# Mutating a minibinder against a mycobacterial YCII-related protein

The target is a YCII-related domain-containing protein from an unclassified Mycobacterium.

Target sequence: MSSDGEFDFEVMKAQGEAAGVPELYLLIMTPLPVTGSAPAVPAALEVHYAYMHRLVADGKVLAIGPCMGEPSIAGHAPVPPGFGILSVGSREEAEQIARDEPFHAMGWRHNTVMAWTPKFGSLIEVLRDAARPEE

Starting binder: SFDDFARRSIRNLERLLEKHRDDGEIAAKAREFIAALRASVDDDAEFIRIYARSLKEFIELLGDVDLSD

Backbone model:
Amino acid sequence: MSSDGEFDFEVMKAQGEAAGVPELYLLIMTPLPVTGSAPAVPAALEVHYAYMHRLVADGKVLAIGPCMGEPSIAGHAPVPPGFGILSVGSREEAEQIARDEPFHAMGWRHNTVMAWTPKFGSLIEVLRDAARPEE
Amino acid sequence: SFDDFARRSIRNLERLLEKHRDDGEIAAKAREFIAALRASVDDDAEFIRIYARSLKEFIELLGDVDLSD
């Protein structure tokens, strides 16, 4: 979505809403301090995966995964940071997805969302097509 | 499949109940969660919420909880 040089975010938001284009959201998942969690990891992973599979089946996630290669932080949940791209109809829906995500609900991660407008890159047309509303 | 996940989740709490039968608070809470999970098997989102809450609560109550098979 190229800018015409204007920086009025309310105008940009109104243009997107008038065109019926759903917003994309970044889901950012950050490990939190926890104790005694290591034996529960297999069960927690299973519920986390069940949640992710449901989001994928519902068309709510374009891509999501762990940020491997980040150093472990002692005293934090034994899960890596994570990142995903949500394709949903509102910020409220994205925030609900972030709150209901099992690692967040268990206090192992803190999840935040940010509205995201992809502007550059080789995947731009793919991302814009994925953000289109249902016909 | 979700059905397989749901069966394993309930079985995990049933094993927890067996391990802690002599702790009345733990046993009662495990029975409550098992009943709630069985009542929600047709609502994937609710099942997931209940199970995640159960994991959090048992970790808080027991600390070093082993729920693996």

All structures and binding effects here are model predictions, not experimental findings.

## Step 1: Arg8Gln/Ile48Thr

Binder Arg8 forms a salt bridge with target Glu46, and binder Ile48 rests against target Val47, Ala50 and Tyr51. Does Arg8Gln/Ile48Thr improve predicted affinity?

No, predicted affinity drops sharply, and the starting design stays. The variant cannot be placed reliably on the target. Glutamine lacks the charge and threonine is smaller and more polar, so either may be responsible.

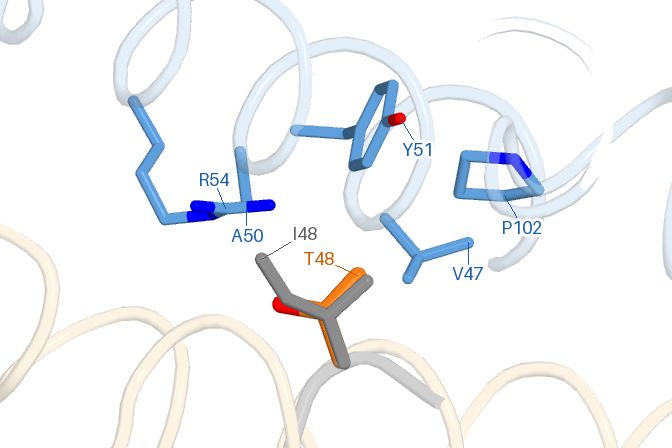
Ile48Thr overlaid on the earlier pose near target Val47, Ala50 and Tyr51, with the old side chain gray, the new one orange and target residues blue. These views use one predicted model apiece and draw its polar contacts as dashes; the description keeps to bonds found in a majority of the models.

## Step 2: Ala45Pro/Arg49Tyr

Binder Ala45 grazes target Arg54, while binder Arg49 pairs with target Asp100. Does Ala45Pro/Arg49Tyr impair modelled binding?

Yes, modelled binding is severely impaired, and no dependable pose emerges. Tyrosine cannot form the salt bridge, and proline may disturb the binder's third helix.

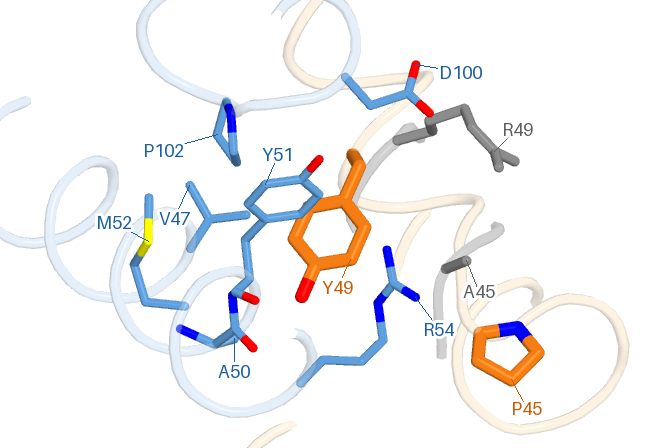
Ala45Pro/Arg49Tyr overlaid on the earlier pose, near target Arg54 and Asp100.

## Step 3: Ala52Ile/Asp64Gly/Asp66Asn

Binder Ala52 sits against target Pro102. In the binder's tail, Asp64 leans on target Pro39 and Asp66 brushes it. Does Ala52Ile/Asp64Gly/Asp66Asn reduce predicted affinity?

Yes, it greatly reduces predicted affinity. Ile52 adds target Val47, Ala105 and Met106 to its contacts, and binder Lys56 gains a hydrogen bond to the Ala105 backbone. However, Gly64 and Asn66 only skim Pro39, binder Ile48 leaves target Ala50, and binder Val65 loses its backbone hydrogen bond to target Ala40. A displaced helix or looser tail may outweigh the gains.

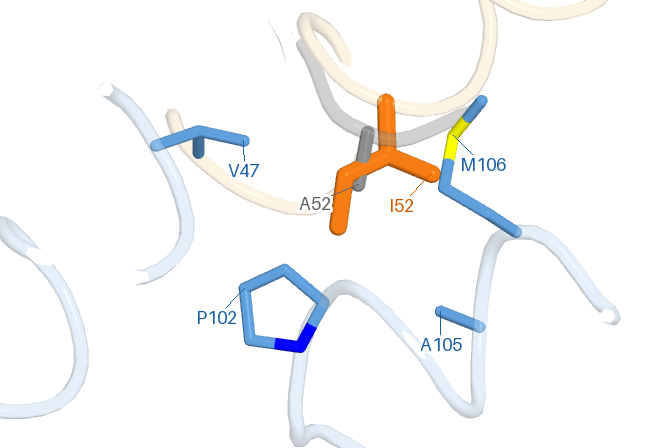
Ala52Ile with target Val47, Pro102, Ala105 and Met106.

## Step 4: Ala52Tyr/Lys56Glu/Val65Ile

Binder Ala52 meets target Pro102, binder Lys56 lies against target Met106, and binder Val65 hydrogen-bonds to target Ala40, backbone to backbone. Is Ala52Tyr/Lys56Glu/Val65Ile expected to improve affinity?

No, expected affinity falls steeply, and the binder's position becomes uncertain. Tyrosine may be too large for the space alanine occupies, though the other mutations could contribute.

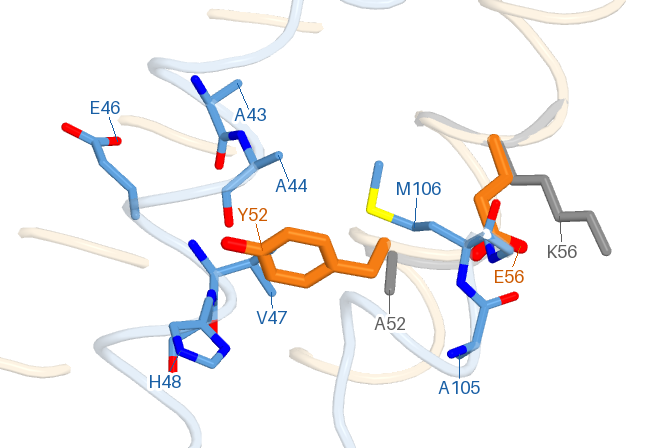
Ala52Tyr/Lys56Glu overlaid on the earlier pose, near target Val47, Ala105 and Met106.

## Step 5: Ile48Leu/Val65Ala

Binder Ile48 covers target Val47, Ala50 and Tyr51, and the backbone of binder Val65 holds target Ala40. Does Ile48Leu/Val65Ala impair predicted binding?

Yes, predicted binding suffers badly, with no trustworthy pose. Both positions stay nonpolar, which suggests that side-chain shape or size matters at one or both.

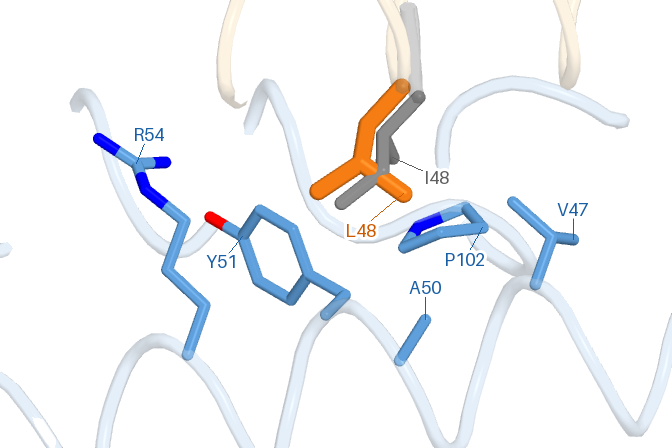
Ile48Leu with target Val47, Ala50 and Tyr51.

## Step 6: Phe5Tyr/Ala45Tyr/Ile59Phe

Binder Phe5 lies across target Glu46, Val47 and Ala50. Binder Ala45 just reaches target Arg54, and binder Ile59 nestles against target Ala40 and Trp108. Does Phe5Tyr/Ala45Tyr/Ile59Phe reduce computed affinity?

Yes, computed affinity falls, though less steeply than in the earlier steps. Tyr45 spreads over target Tyr51, Arg54, Leu55 and Asp58, hydrogen-bonding to the last. But Tyr5 and binder Ile48 lose target Val47, Phe59 merely grazes target Ser37 and Ala38, and the tail releases target Pro39 and Ala40. These losses probably exceed the gain.

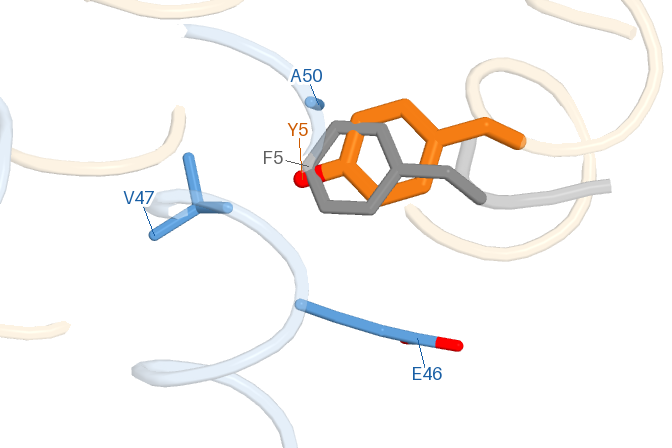
Phe5Tyr with target Glu46, Val47 and Ala50.

## Step 7: Asp66Arg/Ser68Ala

In the binder's tail, Asp66 lightly touches target Pro39 and Ser68 has no stable partner. Does Asp66Arg/Ser68Ala improve modelled affinity?

No, modelled affinity drops heavily, and the complex cannot be predicted with confidence. The sparse original contacts do not explain this.

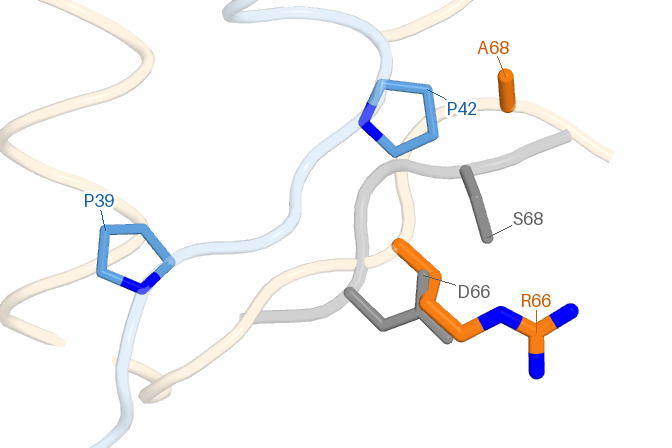
Asp66Arg/Ser68Ala with target Pro39 and Pro42.

## Step 8: Arg8Ile/Asp64Leu

Binder Arg8 pairs with target Glu46, and binder Asp64 rests on target Pro39. Is Arg8Ile/Asp64Leu predicted to impair binding?

Yes, the predicted damage is large, and no reliable binding mode appears. Leucine might seem a good neighbor for proline, but nonpolar groups could be costly at these possibly exposed positions, and isoleucine cannot keep the salt bridge.

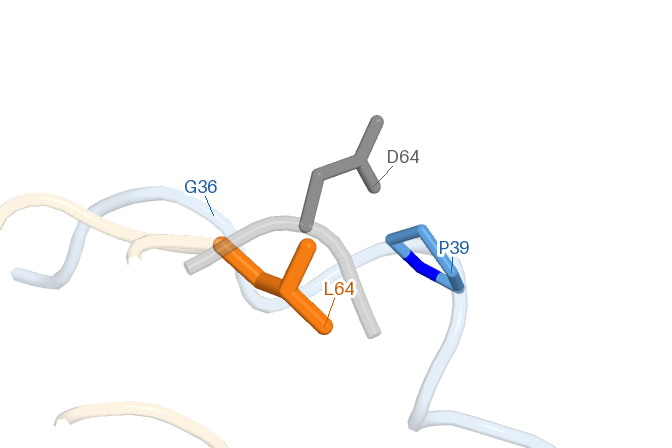
Asp64Leu overlaid on the earlier pose, near target Gly36 and Pro39.

## Step 9: Arg49Tyr/Leu55Phe/Val65Ile

Binder Arg49 bridges to target Asp100, binder Leu55 fits against target Ala43, Ala44 and Met106, and binder Val65 bonds to the target's Ala40 backbone. Does Arg49Tyr/Leu55Phe/Val65Ile reduce expected affinity?

Yes, expected affinity is much lower, and the placement is unreliable. As in step 2, Tyr49 removes a charge partner for Asp100. Phenylalanine may also crowd leucine's site.

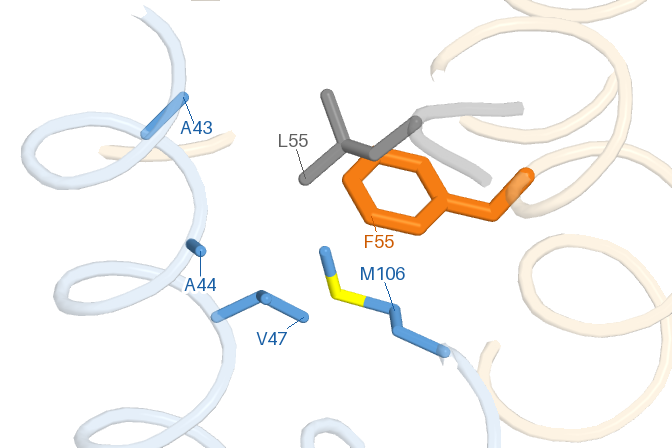
Leu55Phe overlaid on the earlier pose, near target Ala43, Ala44, Val47 and Met106.

## Step 10: Phe5Tyr/Arg8Lys

On the binder's first helix, Phe5 contacts target Glu46, Val47 and Ala50, and Arg8 pairs with Glu46. Does Phe5Tyr/Arg8Lys improve predicted affinity?

No, predicted affinity declines sharply, without a credible pose. Lysine keeps the charge but has a shorter reach, and tyrosine's hydroxyl may suit the largely nonpolar patch poorly, consistent with step 6.

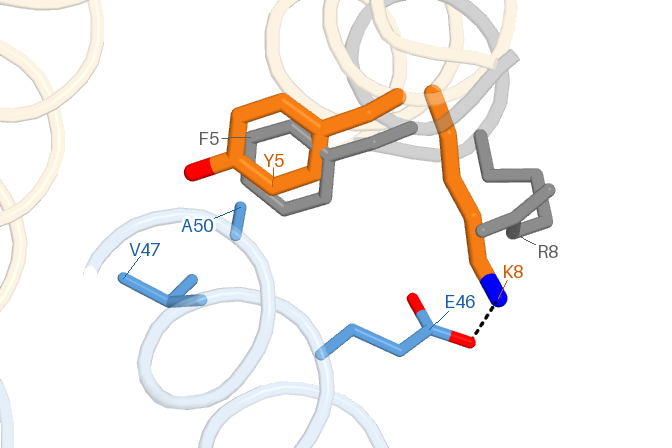
Phe5Tyr/Arg8Lys with target Glu46, Val47 and Ala50.

## Step 11: Asp44Trp/Val65Trp/Leu67Val

Binder Asp44 grazes target Arg54, binder Val65 makes its backbone bond to target Ala40, and binder Leu67 brushes target Ala43. Does Asp44Trp/Val65Trp/Leu67Val impair modelled binding?

No, it improves modelled binding, and all three mutations carry forward into the best design so far. Trp44 lies against target Tyr51, Arg54 and Leu55, while Trp65 trades the backbone bond for packing with target Ala40 and Ala43. Val67 has no lasting contact, and binder Leu55 loses target Ala44. The broad rings probably bury more nonpolar surface at both ends of the interface, though neither is tested alone.

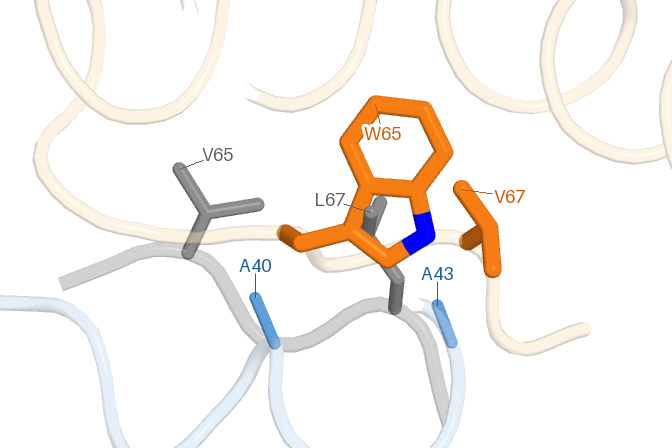
Val65Trp/Leu67Val with target Ala40 and Ala43.

## Step 12: Asp4Glu/Val41Ile/Ile48Leu

In the best design so far, binder Asp4 and Val41 have no steady target contacts, while Ile48 still meets target Val47, Ala50 and Tyr51. Does Asp4Glu/Val41Ile/Ile48Leu reduce predicted affinity?

Yes, it reduces predicted affinity substantially, so the step 11 design stays. Leu48 keeps the same partners, Glu4 and Ile41 gain none, and binder Leu55 even recovers target Ala44. The contacts offer no explanation, although Ile48Leu also appears in step 5.

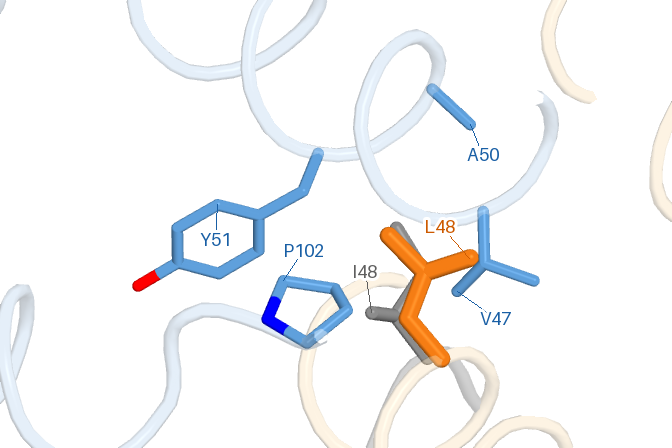
Ile48Leu with target Val47, Ala50, Tyr51 and Pro102.

## Step 13: Phe5Ile/Arg8Pro/Ile59Val

Binder Phe5 covers target Glu46, Val47 and Ala50, binder Arg8 pairs with Glu46, and binder Ile59 now rests on target Ala40. Does Phe5Ile/Arg8Pro/Ile59Val improve computed affinity?

No, computed affinity plunges, and the pose is unresolved. Proline removes the salt bridge and likely disrupts the first helix, while the other mutations shrink nonpolar side chains.

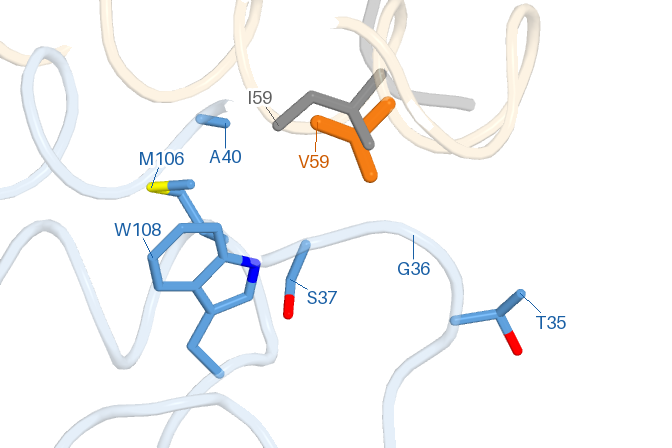
Ile59Val with target Ser37, Ala40, Met106 and Trp108.

## Step 14: Arg8Thr/Lys56Glu

Binder Arg8 engages target Glu46, and binder Lys56 runs alongside target Met106. Is Arg8Thr/Lys56Glu expected to impair binding?

Yes, expected binding is far weaker, with no convincing placement. Both mutations make the binder more negative, which may be unfavorable at a site containing target Glu46 and Asp100.

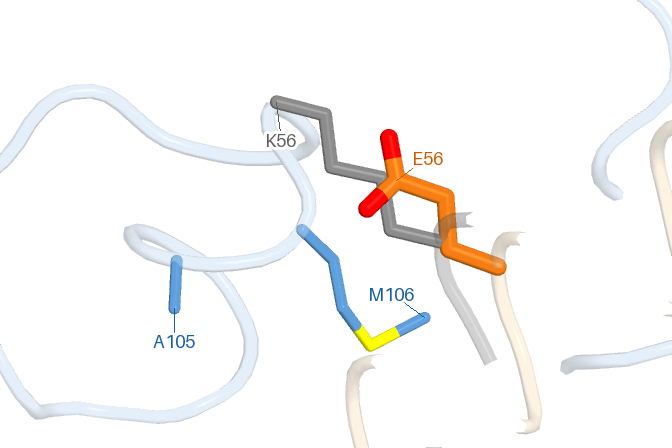
Lys56Glu with target Ala105 and Met106.

## Step 15: Tyr51Trp/Lys56Phe/Gly63Arg

Binder Tyr51 touches target Val47, binder Lys56 touches target Met106, and binder Gly63 has no regular partner. Does Tyr51Trp/Lys56Phe/Gly63Arg reduce modelled affinity?

Yes, modelled affinity falls a long way, and the binder has no well-defined position. The bulkier rings may not fit at already occupied sites, or losing glycine may restrict the turn into the tail.

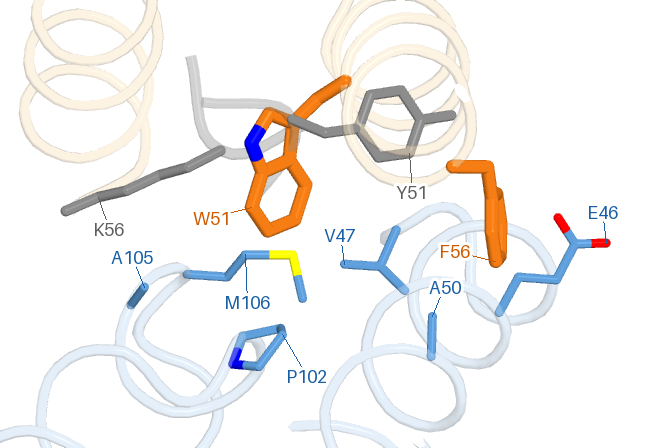
Tyr51Trp/Lys56Phe with target Val47, Ala105 and Met106.

## Step 16: Ile48Val/Ile59Lys

Binder Ile48 sits on target Val47, Ala50 and Tyr51, and binder Ile59 on target Ala40. Does Ile48Val/Ile59Lys improve predicted affinity?

No, predicted affinity drops markedly, and the docking is uncertain. Valine may fit less closely than isoleucine, and lysine brings a charge to a nonpolar contact.

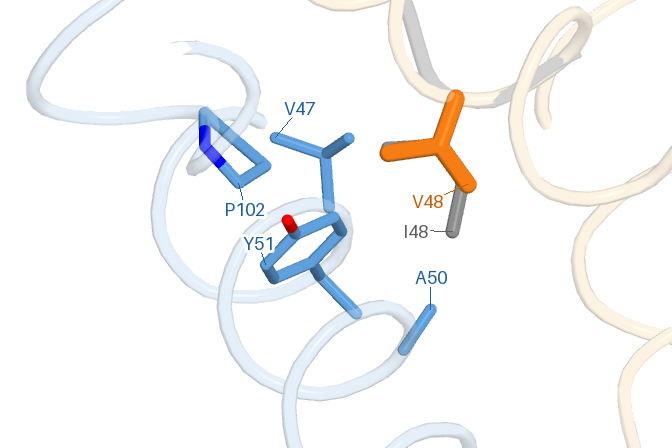
Ile48Val with target Val47, Ala50, Tyr51 and Pro102.

## Step 17: Phe2Trp/Trp65Phe

Binder Phe2 skims target Arg54, and binder Trp65 lies against target Ala40 and Ala43. Does Phe2Trp/Trp65Phe impair computed binding?

No, it improves computed binding, and both mutations are kept. Trp2 settles against Arg54, and Phe65 contacts target Val41 and Ala43. Binder Leu55 regains target Ala44, and binder Ile59 gains target Val41. Tryptophan plausibly offers the arginine a broader face, while the smaller ring at 65 may let its neighbors fit more closely. Their contributions cannot be separated.

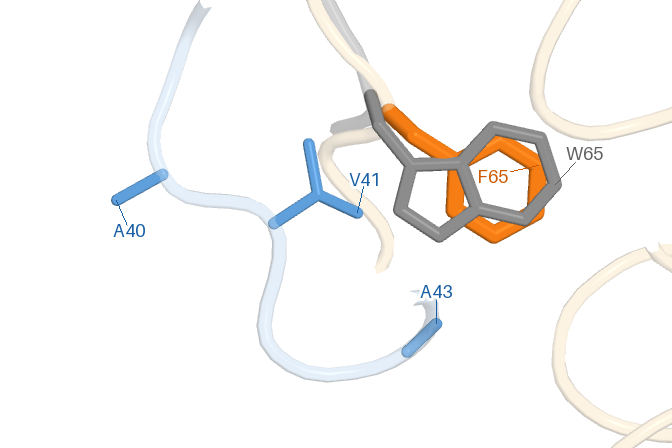
Trp65Phe with target Ala40, Val41 and Ala43.

## The resulting design

The step 17 design is the best overall, carrying Phe2Trp/Asp44Trp/Val65Phe/Leu67Val relative to the start. Its predicted binding is far better than the starting binder's, and its interface is modelled with confidence.

Final binder: SWDDFARRSIRNLERLLEKHRDDGEIAAKAREFIAALRASVDDWAEFIRIYARSLKEFIELLGDFDVSD

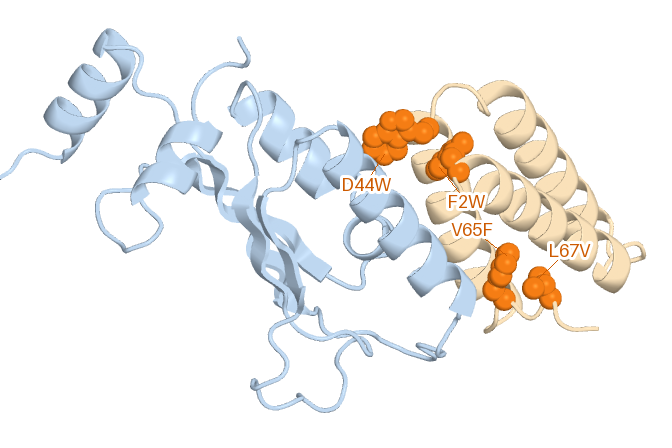
The whole final complex, with the target pale blue, the binder pale orange and side chains that differ from the start as orange spheres.

## What this target wants from a binder

The predictions favor a closely fitted nonpolar center. Binder Phe5, Ile48 and Tyr51 gather around target Val47, and the small binder Ala52 meets target Pro102. Binder Leu55 and Lys56 lie against target Met106, and binder Ile59 reaches target Pro39, Val41 and Trp108.

At the edges, they favor aromatic rings: binder Trp44 on target Tyr51, Arg54 and Leu55, binder Trp2 on target Arg54, and binder Phe65 on target Val41 and Ala43. They also favor keeping binder Arg49 opposite target Asp100. Every variant replacing binder Arg8 fares poorly, although its salt bridge to target Glu46 is not among the final design's contacts.

The predictions discourage reshaping or enlarging the central side chains, putting proline in the helices and removing the binder's positive charges. Because every step combines mutations, these preferences are inferences rather than isolated effects.